Scientist: The target is an MSMEG_6728 family protein from Actinomycetes, possibly a single domain of it: MQTFLPVPDLRASARALDSKRLGKQRIETLQIMRALTVPGYGWQHHPAVRMWRGYRPAVMAYQRETCDAWTDRGYADTCLEKTEAALALDPEDAAR

The starting binder is: DEDDRLTVFVDIHRDGKNLPVLIAVMDEKGRDLLILDATIPDTPEGIRKLIKKAVEEAKGLSEDQRERLRRALESIFKSFKGPDQEFEAEV

A model of the two together, with the target as the first chain:
Amino acid sequence: MQTFLPVPDLRASARALDSKRLGKQRIETLQIMRALTVPGYGWQHHPAVRMWRGYRPAVMAYQRETCDAWTDRGYADTCLEKTEAALALDPEDAAR
Amino acid sequence: DEDDRLTVFVDIHRDGKNLPVLIAVMDEKGRDLLILDATIPDTPEGIRKLIKKAVEEAKGLSEDQRERLRRALESIFKSFKGPDQEFEAEV
């Protein structure tokens, strides 16, 4: 599992990915949010998840950009709503 | 039947006795037909059950697509040597 980290402009970062990588990135970002919010999620110890601990708003912001880029290319997306639902499972953290 | 290829991603991470697995399936229009993430026992039975679950839960597949998906997943898990691998297949 790899995550997109090196570019601070989230919109530009998402749009720099080719379509195959972008498609998978949406799914990986969903996994990261679930690992941060769902008790007992199996990927919680992965280094990519640890990098994002405490940064749920940024994870959600990046997911909006990756999913927007995906749909702008004419593809259908189900990951955005699932990621928002995962964020909502821990409302106290989402407020932070 | 005409252009019904699927893109399949499988990420496998051996974590001690457990095997966290992501299986994602998309159609040619980028629709998410399956996003299955699970932690299974790192055993042949655990893997077999996961493949069965993935084939059954993927949305809108024909029987031929299900068989192609099953065969691809079996091949991917046979190819897995660990500890971390990512696989991508067109089926």

Every structure and binding outcome here comes from computed models of the complex, not from measurement.

The first step puts lysine in place of the binder's Asp37, which salt-bridges the target's Arg34 and hydrogen-bonds to its Tyr41. Is that a predicted gain or loss for binding?

Colleague: Seemingly a loss. Lys37 finds no steady partner, and the binder docks differently. A positive charge near the target's Arg34 is probably unwelcome. The starting design remains the incumbent, our best so far.

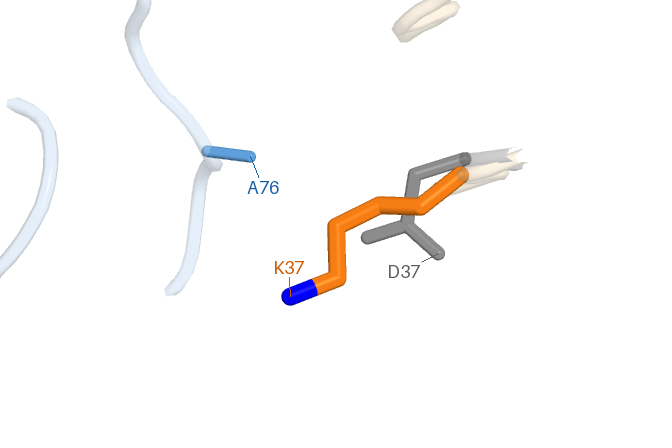
Lysine (orange) in place of Asp37 (gray), with the target's Ala76 (blue) and the old binder laid onto the new pose. Dashes in these pictures mark polar contacts in a single prediction; a bond that most other predictions lack is treated as absent in the text.

Scientist: The binder's Glu88 packs against the target's Lys20 and pairs with its charge. Does isoleucine there weaken binding?

Colleague: No, predicted binding looks unaffected. Ile88 rests on the target's Lys24, while the binder's Glu86 gains a salt bridge to the target's Arg21, which may compensate. The incumbent stays.

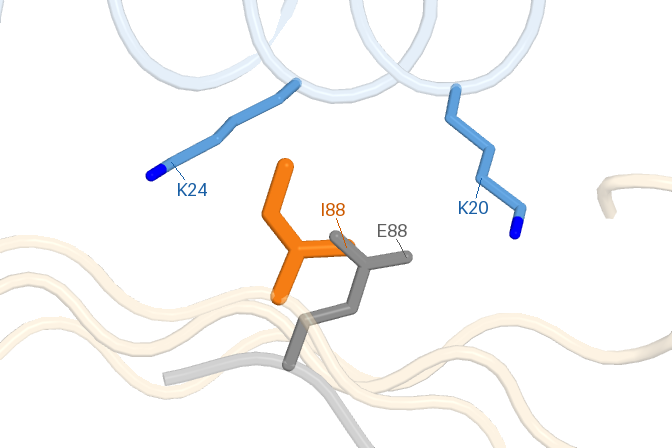
Isoleucine in place of Glu88, with the target's Lys20 and Lys24.

Scientist: The binder's Pro20, on its second strand, lies against Gly42 and Trp43 in a target loop. Does aspartate in its place make a better or worse binder?

Colleague: A better one, by prediction. Asp20 keeps both contacts and adds a hydrogen bond to the backbone of Trp43, which proline's side chain cannot offer. The binder's Asp15 also gains a hydrogen bond to the target's His45. Firmer anchoring of that loop likely helps, and this becomes the incumbent.

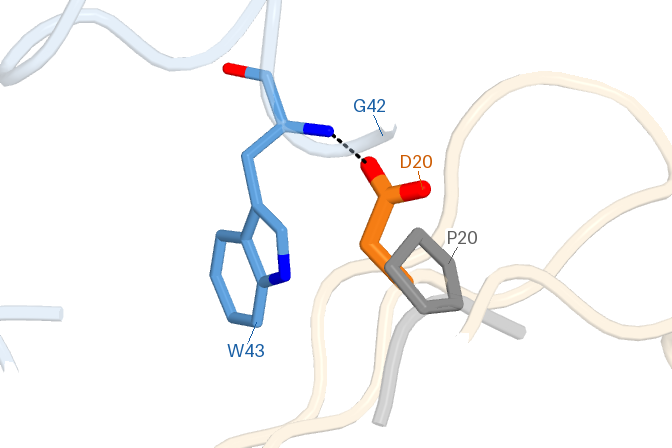
Aspartate in place of Pro20, with the target's Gly42 and Trp43.

Scientist: The binder's Met26 packs against the target's Gly23 and Trp70. How does serine there affect the favourability of binding?

Colleague: It drops sharply in the prediction. Ser26 makes no lasting contact, and the binder's Phe9 and Glu90 lose the target's Lys20. Glycine leaves room on a helix surface, which methionine presumably fills and serine is too short to reach.

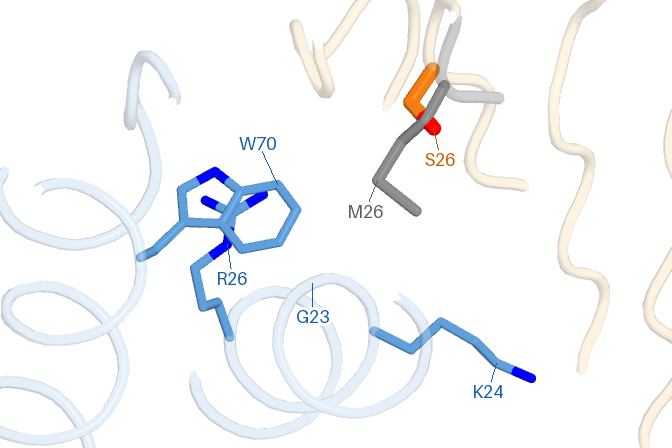
Serine in place of Met26, with the target's Gly23, Lys24, Arg26 and Trp70.

Scientist: The binder's Asp11, on its first strand, salt-bridges the target's Lys24, hydrogen-bonds to its Met1 backbone and touches its Trp43, though it sits near the like-charged Glu28. Would tyrosine make a stronger or weaker candidate?

Colleague: Much weaker, the models suggest. The binder shifts to another pose, with Tyr11 against the target's Trp70 and Tyr75 and hydrogen-bonded to its Ala76 backbone. The original site probably needs the charge and may not accommodate a ring.

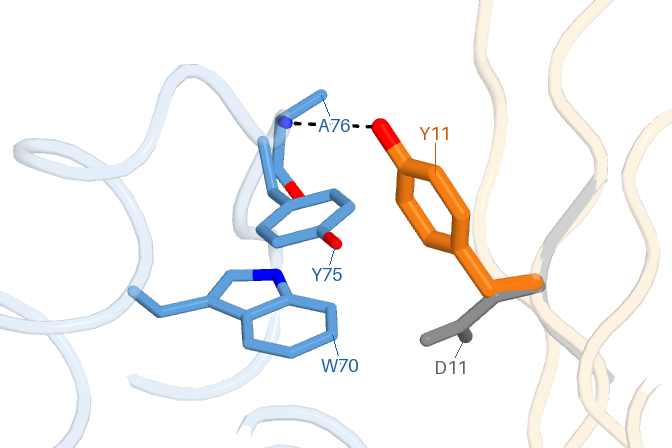
Tyrosine in place of Asp11, with the target's Trp70, Tyr75 and Ala76 and the old binder laid onto the new pose.

Scientist: Is serine in place of the binder's Asp20, which holds the target's Gly42 and Trp43, a gain or a loss?

Colleague: A predicted loss. Ser20 still touches Trp43 but gives up Gly42 and the backbone hydrogen bond, and the binder's Asp15 loses the target's His45. Being small and polar is apparently not enough.

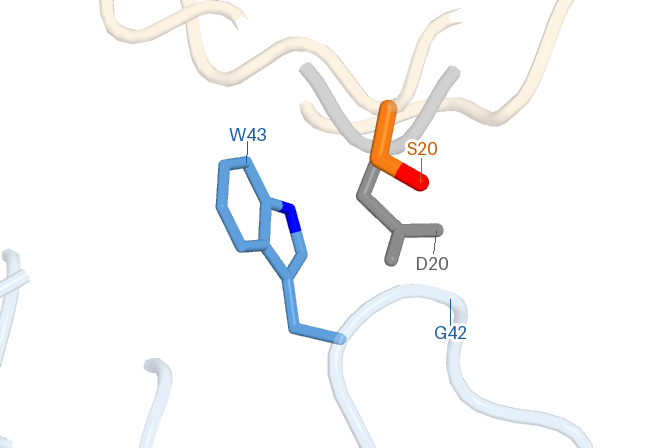
Serine in place of Asp20, with the target's Gly42 and Trp43.

Scientist: Back to the binder's Asp11, with its bonds to the target's Lys24 and Met1. Does methionine there weaken binding?

Colleague: Yes, in the prediction it does. Met11 packs against the target's Glu28 and Trp43 but makes neither bond. Together with the tyrosine result, this suggests that aspartate's polar bonds outweigh any repulsion from Glu28.

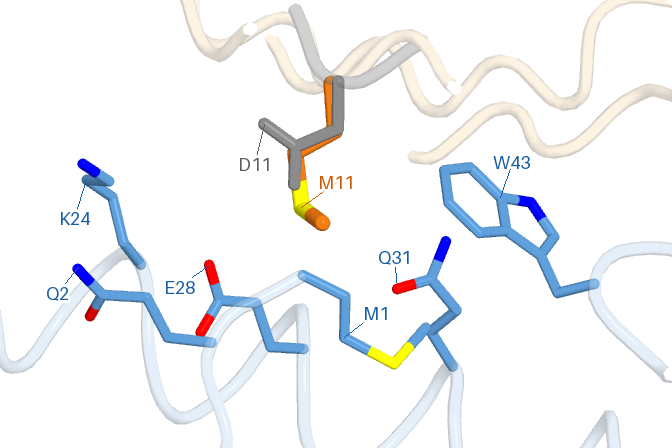
Methionine in place of Asp11, with the target's Met1, Lys24, Glu28 and Trp43.

Scientist: The binder's Asp84, on its fourth strand, hydrogen-bonds to the target's His46. Is the binder better or worse with histidine in its place?

Colleague: Worse, as modelled. His84 has no stable contact, and the binder's Asp11 and Asp15 lose their hydrogen bonds to the target's Met1 and His45. A carboxylate seems to suit His46 better than another histidine does.

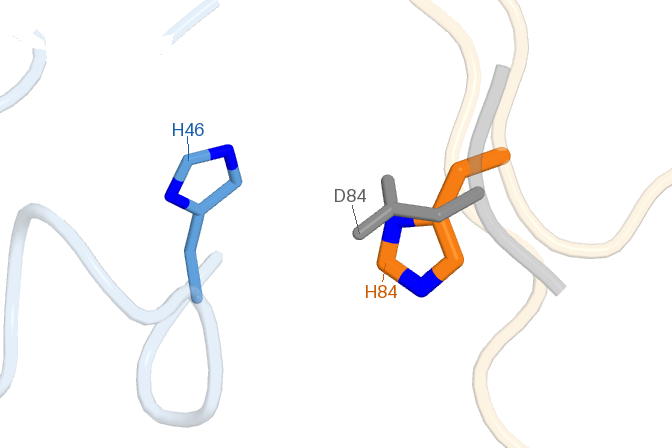
Histidine in place of Asp84, with the target's His46.

Scientist: The binder's Leu22 sits against Ile27 and Gln31 on a target helix. What does valine there do to the favourability of binding?

Colleague: It lowers the predicted favourability. Val22 touches the target's Gln31 and Trp43 but misses Ile27, which the binder's Ile35 also loses. The shorter side chain probably leaves that hydrophobic patch poorly covered.

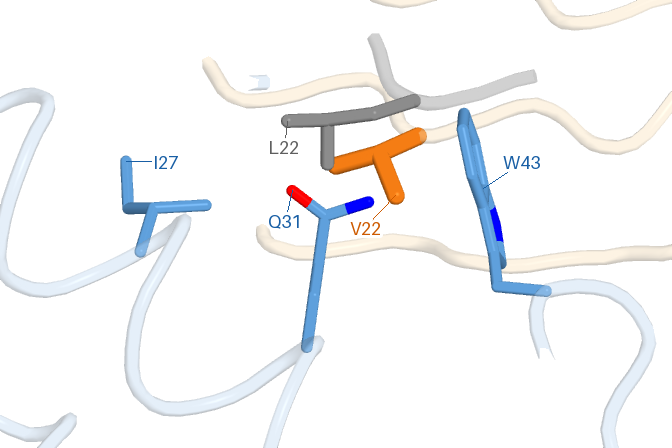
Valine in place of Leu22, with the target's Ile27, Gln31 and Trp43.

Scientist: And tyrosine in place of that same Leu22, over the target's Ile27 and Gln31: a stronger or weaker candidate?

Colleague: Predicted to be far weaker. The models settle on no reliable arrangement of the complex, so there are no new contacts to interpret. The ring and its hydroxyl may simply be too large for the space.

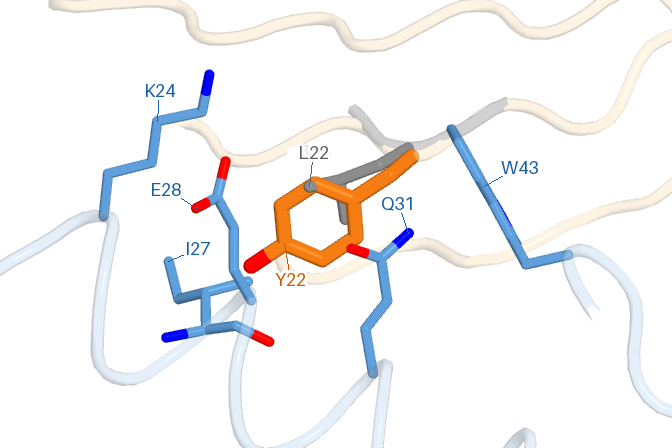
Tyrosine in place of Leu22, laid onto the earlier design's pose, with the target's Ile27, Glu28, Gln31 and Trp43.

Scientist: The binder's His13 packs against the target's Trp43 and His46. Is tyrosine in its place a gain or a loss?

Colleague: A gain, the models indicate. Tyr13 keeps both contacts, adds packing against the target's His45 and hydrogen-bonds to that residue's backbone. A longer aromatic side chain with a polar tip seems well matched to this ring-rich loop. This is the new incumbent, carrying Asp20 and Tyr13.

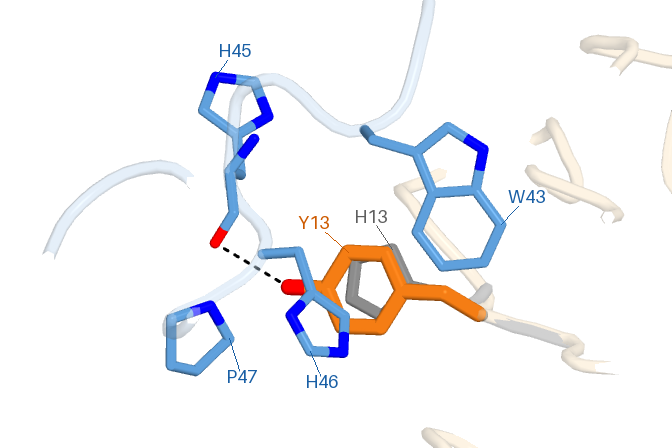
Tyrosine in place of His13, with the target's Trp43, His45, His46 and Pro47.

Scientist: The binder's Ile35, on its third strand, rests on the target's Ile27. Does threonine there weaken binding?

Colleague: No, computed binding is about the same. Thr35 only grazes Ile27, so close packing here appears dispensable. Threonine's similar branched shape may be enough, but we keep isoleucine.

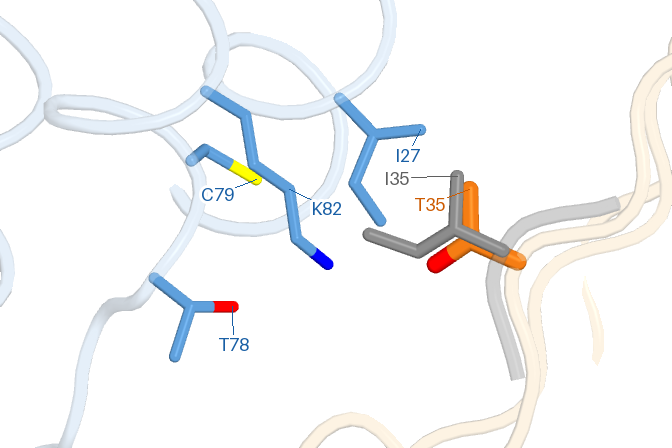
Threonine in place of Ile35, with the target's Ile27, Thr78, Cys79 and Lys82.

Scientist: Take phenylalanine in place of the binder's Met26, which touches the target's Gly23 and Trp70. A better or worse binder?

Colleague: A worse one, by prediction. Phe26 keeps Gly23 but trades Trp70 for the target's Ile27. Both serine and phenylalanine lose Trp70, so methionine's flexible reach probably matters beyond its being hydrophobic.

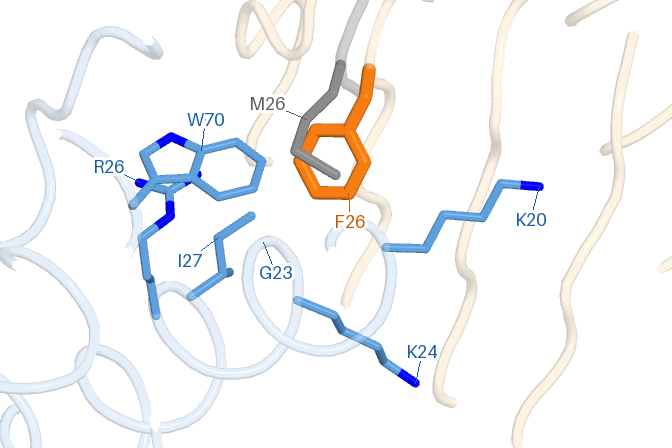
Phenylalanine in place of Met26, with the target's Gly23, Ile27 and Trp70.

Scientist: How is the favourability of binding affected by lysine in place of the binder's Ile35, next to the target's Ile27?

Colleague: The prediction falls steeply, and no trustworthy pose emerges. Since threonine is tolerated, lost packing is an unlikely explanation. More plausibly, a long, charged side chain fits badly beside Ile27 and near the target's Lys82.

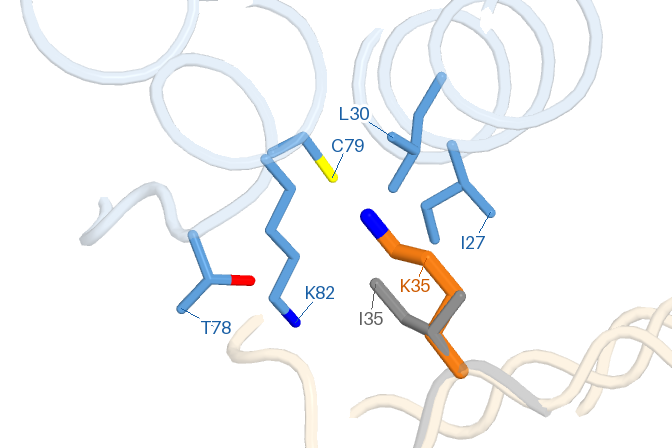
Lysine in place of Ile35, laid onto the earlier design's pose, with the target's Ile27, Leu30 and Lys82.

Scientist: Suppose proline returns in place of the binder's Asp20, which touches the target's Gly42 and hydrogen-bonds to its Trp43 backbone. Stronger or weaker?

Colleague: Weaker, it seems from the models. Pro20 touches both residues but lacks the hydrogen bond, so aspartate's advantage holds with Tyr13 in the binder too.

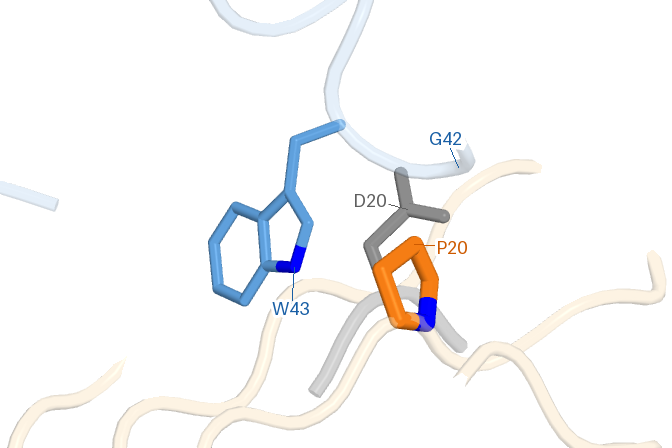
Proline in place of Asp20, with the target's Gly42 and Trp43.

Scientist: What about leucine in place of that Asp20, against the same Gly42 and Trp43 of the target? A gain or a loss?

Colleague: A computed loss. Leu20 packs against both without the hydrogen bond, and the binder's Tyr13 and Asp15 lose their hold on the target's His45. All three alternatives to aspartate lack that backbone bond, making it the likely reason aspartate is preferred.

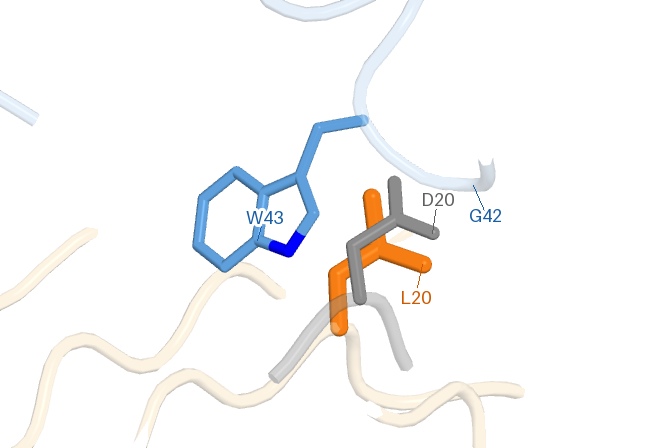
Leucine in place of Asp20, with the target's Gly42 and Trp43.

Scientist: Does phenylalanine in place of the binder's Leu22, which meets the target's Ile27 and Gln31, weaken binding?

Colleague: Yes, the prediction says so. Phe22 keeps both contacts and adds the target's Trp43, but the binder's Phe9 loses the target's Lys20 and its Asp37 loses Trp43. The ring may nudge the sheet out of position. With valine and tyrosine also worse, this site appears sized for leucine.

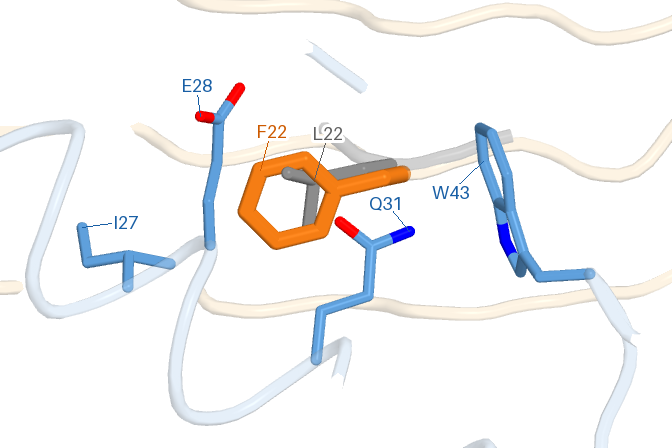
Phenylalanine in place of Leu22, with the target's Ile27, Glu28, Gln31 and Trp43.

Scientist: In the incumbent, Glu88 salt-bridges the target's Lys20 and Arg21. Does tyrosine in its place make a better or worse binder?

Colleague: Neither; it is predicted to stay comparable. Tyr88 packs against Lys20, while those salt bridges disappear, along with one from the binder's Glu90. As with isoleucine, these charge pairs seem to add little, perhaps because water competes for them. Glutamate stays.

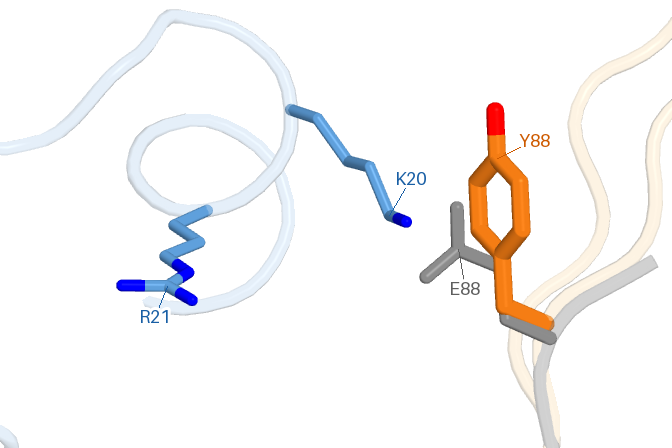
Tyrosine in place of Glu88, with the target's Lys20 and Arg21.

Scientist: The binder's Asp37 now packs against and hydrogen-bonds to the target's Gln31, Tyr41 and Trp43. How does proline there affect the favourability of binding?

Colleague: It goes up in the prediction, and this becomes the incumbent. Pro37 only packs against Tyr41, so the contacts don't explain the gain. Proline might stiffen the backbone or spare the cost of stripping water from a charge. Lysine's poorer showing therefore probably reflects its own charge or length more than the missing aspartate.

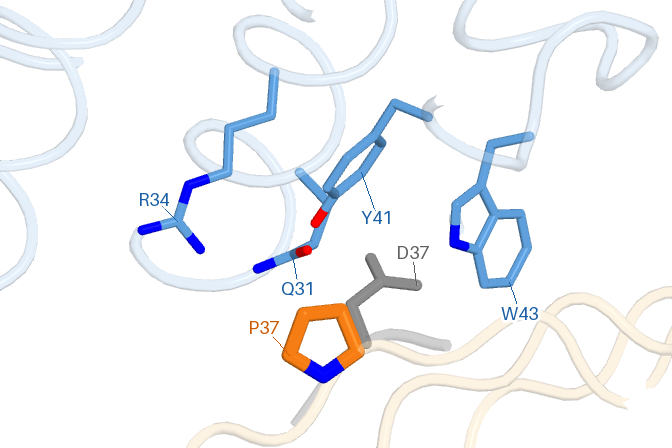
Proline in place of Asp37, with the target's Gln31, Arg34, Tyr41 and Trp43.

Scientist: Which design is best overall?

Colleague: The one carrying Tyr13, Asp20 and Pro37. It is predicted to bind far better than the start, with a confidently modelled interface: DEDDRLTVFVDIYRDGKNLDVLIAVMDEKGRDLLILPATIPDTPEGIRKLIKKAVEEAKGLSEDQRERLRRALESIFKSFKGPDQEFEAEV

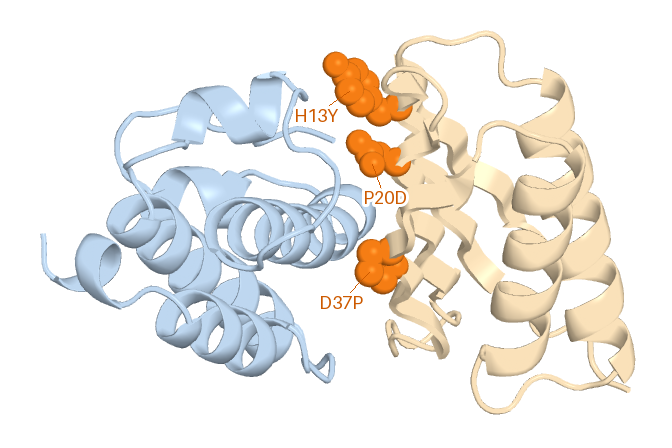
The whole final complex, with the target in pale blue, the binder in pale orange and side chains that differ from the start as orange spheres.

Scientist: So what does this target want from a binder?

Colleague: The predictions favor a sheet that grips both the target's loop from Tyr41 to His46 and the helix face bearing Gly23, Lys24 and Ile27. At the loop, they favor the binder's Asp20 and Tyr13 for backbone hydrogen bonds, Asp84 for the target's His46, and a compact Pro37 against its Tyr41. At the helix, they favor Asp11 for the target's Lys24, a medium-sized aliphatic Leu22 over its Ile27, and a flexible Met26 spanning its Gly23 and Trp70.

The binder's position 88 tolerates quite different side chains, and position 35 accepts isoleucine or threonine. The predictions argue against lysine at binder positions 35 and 37, aromatic rings at 11, 22 and 26, shorter side chains at 22 and 26, and giving up the aspartates at 11, 20 and 84.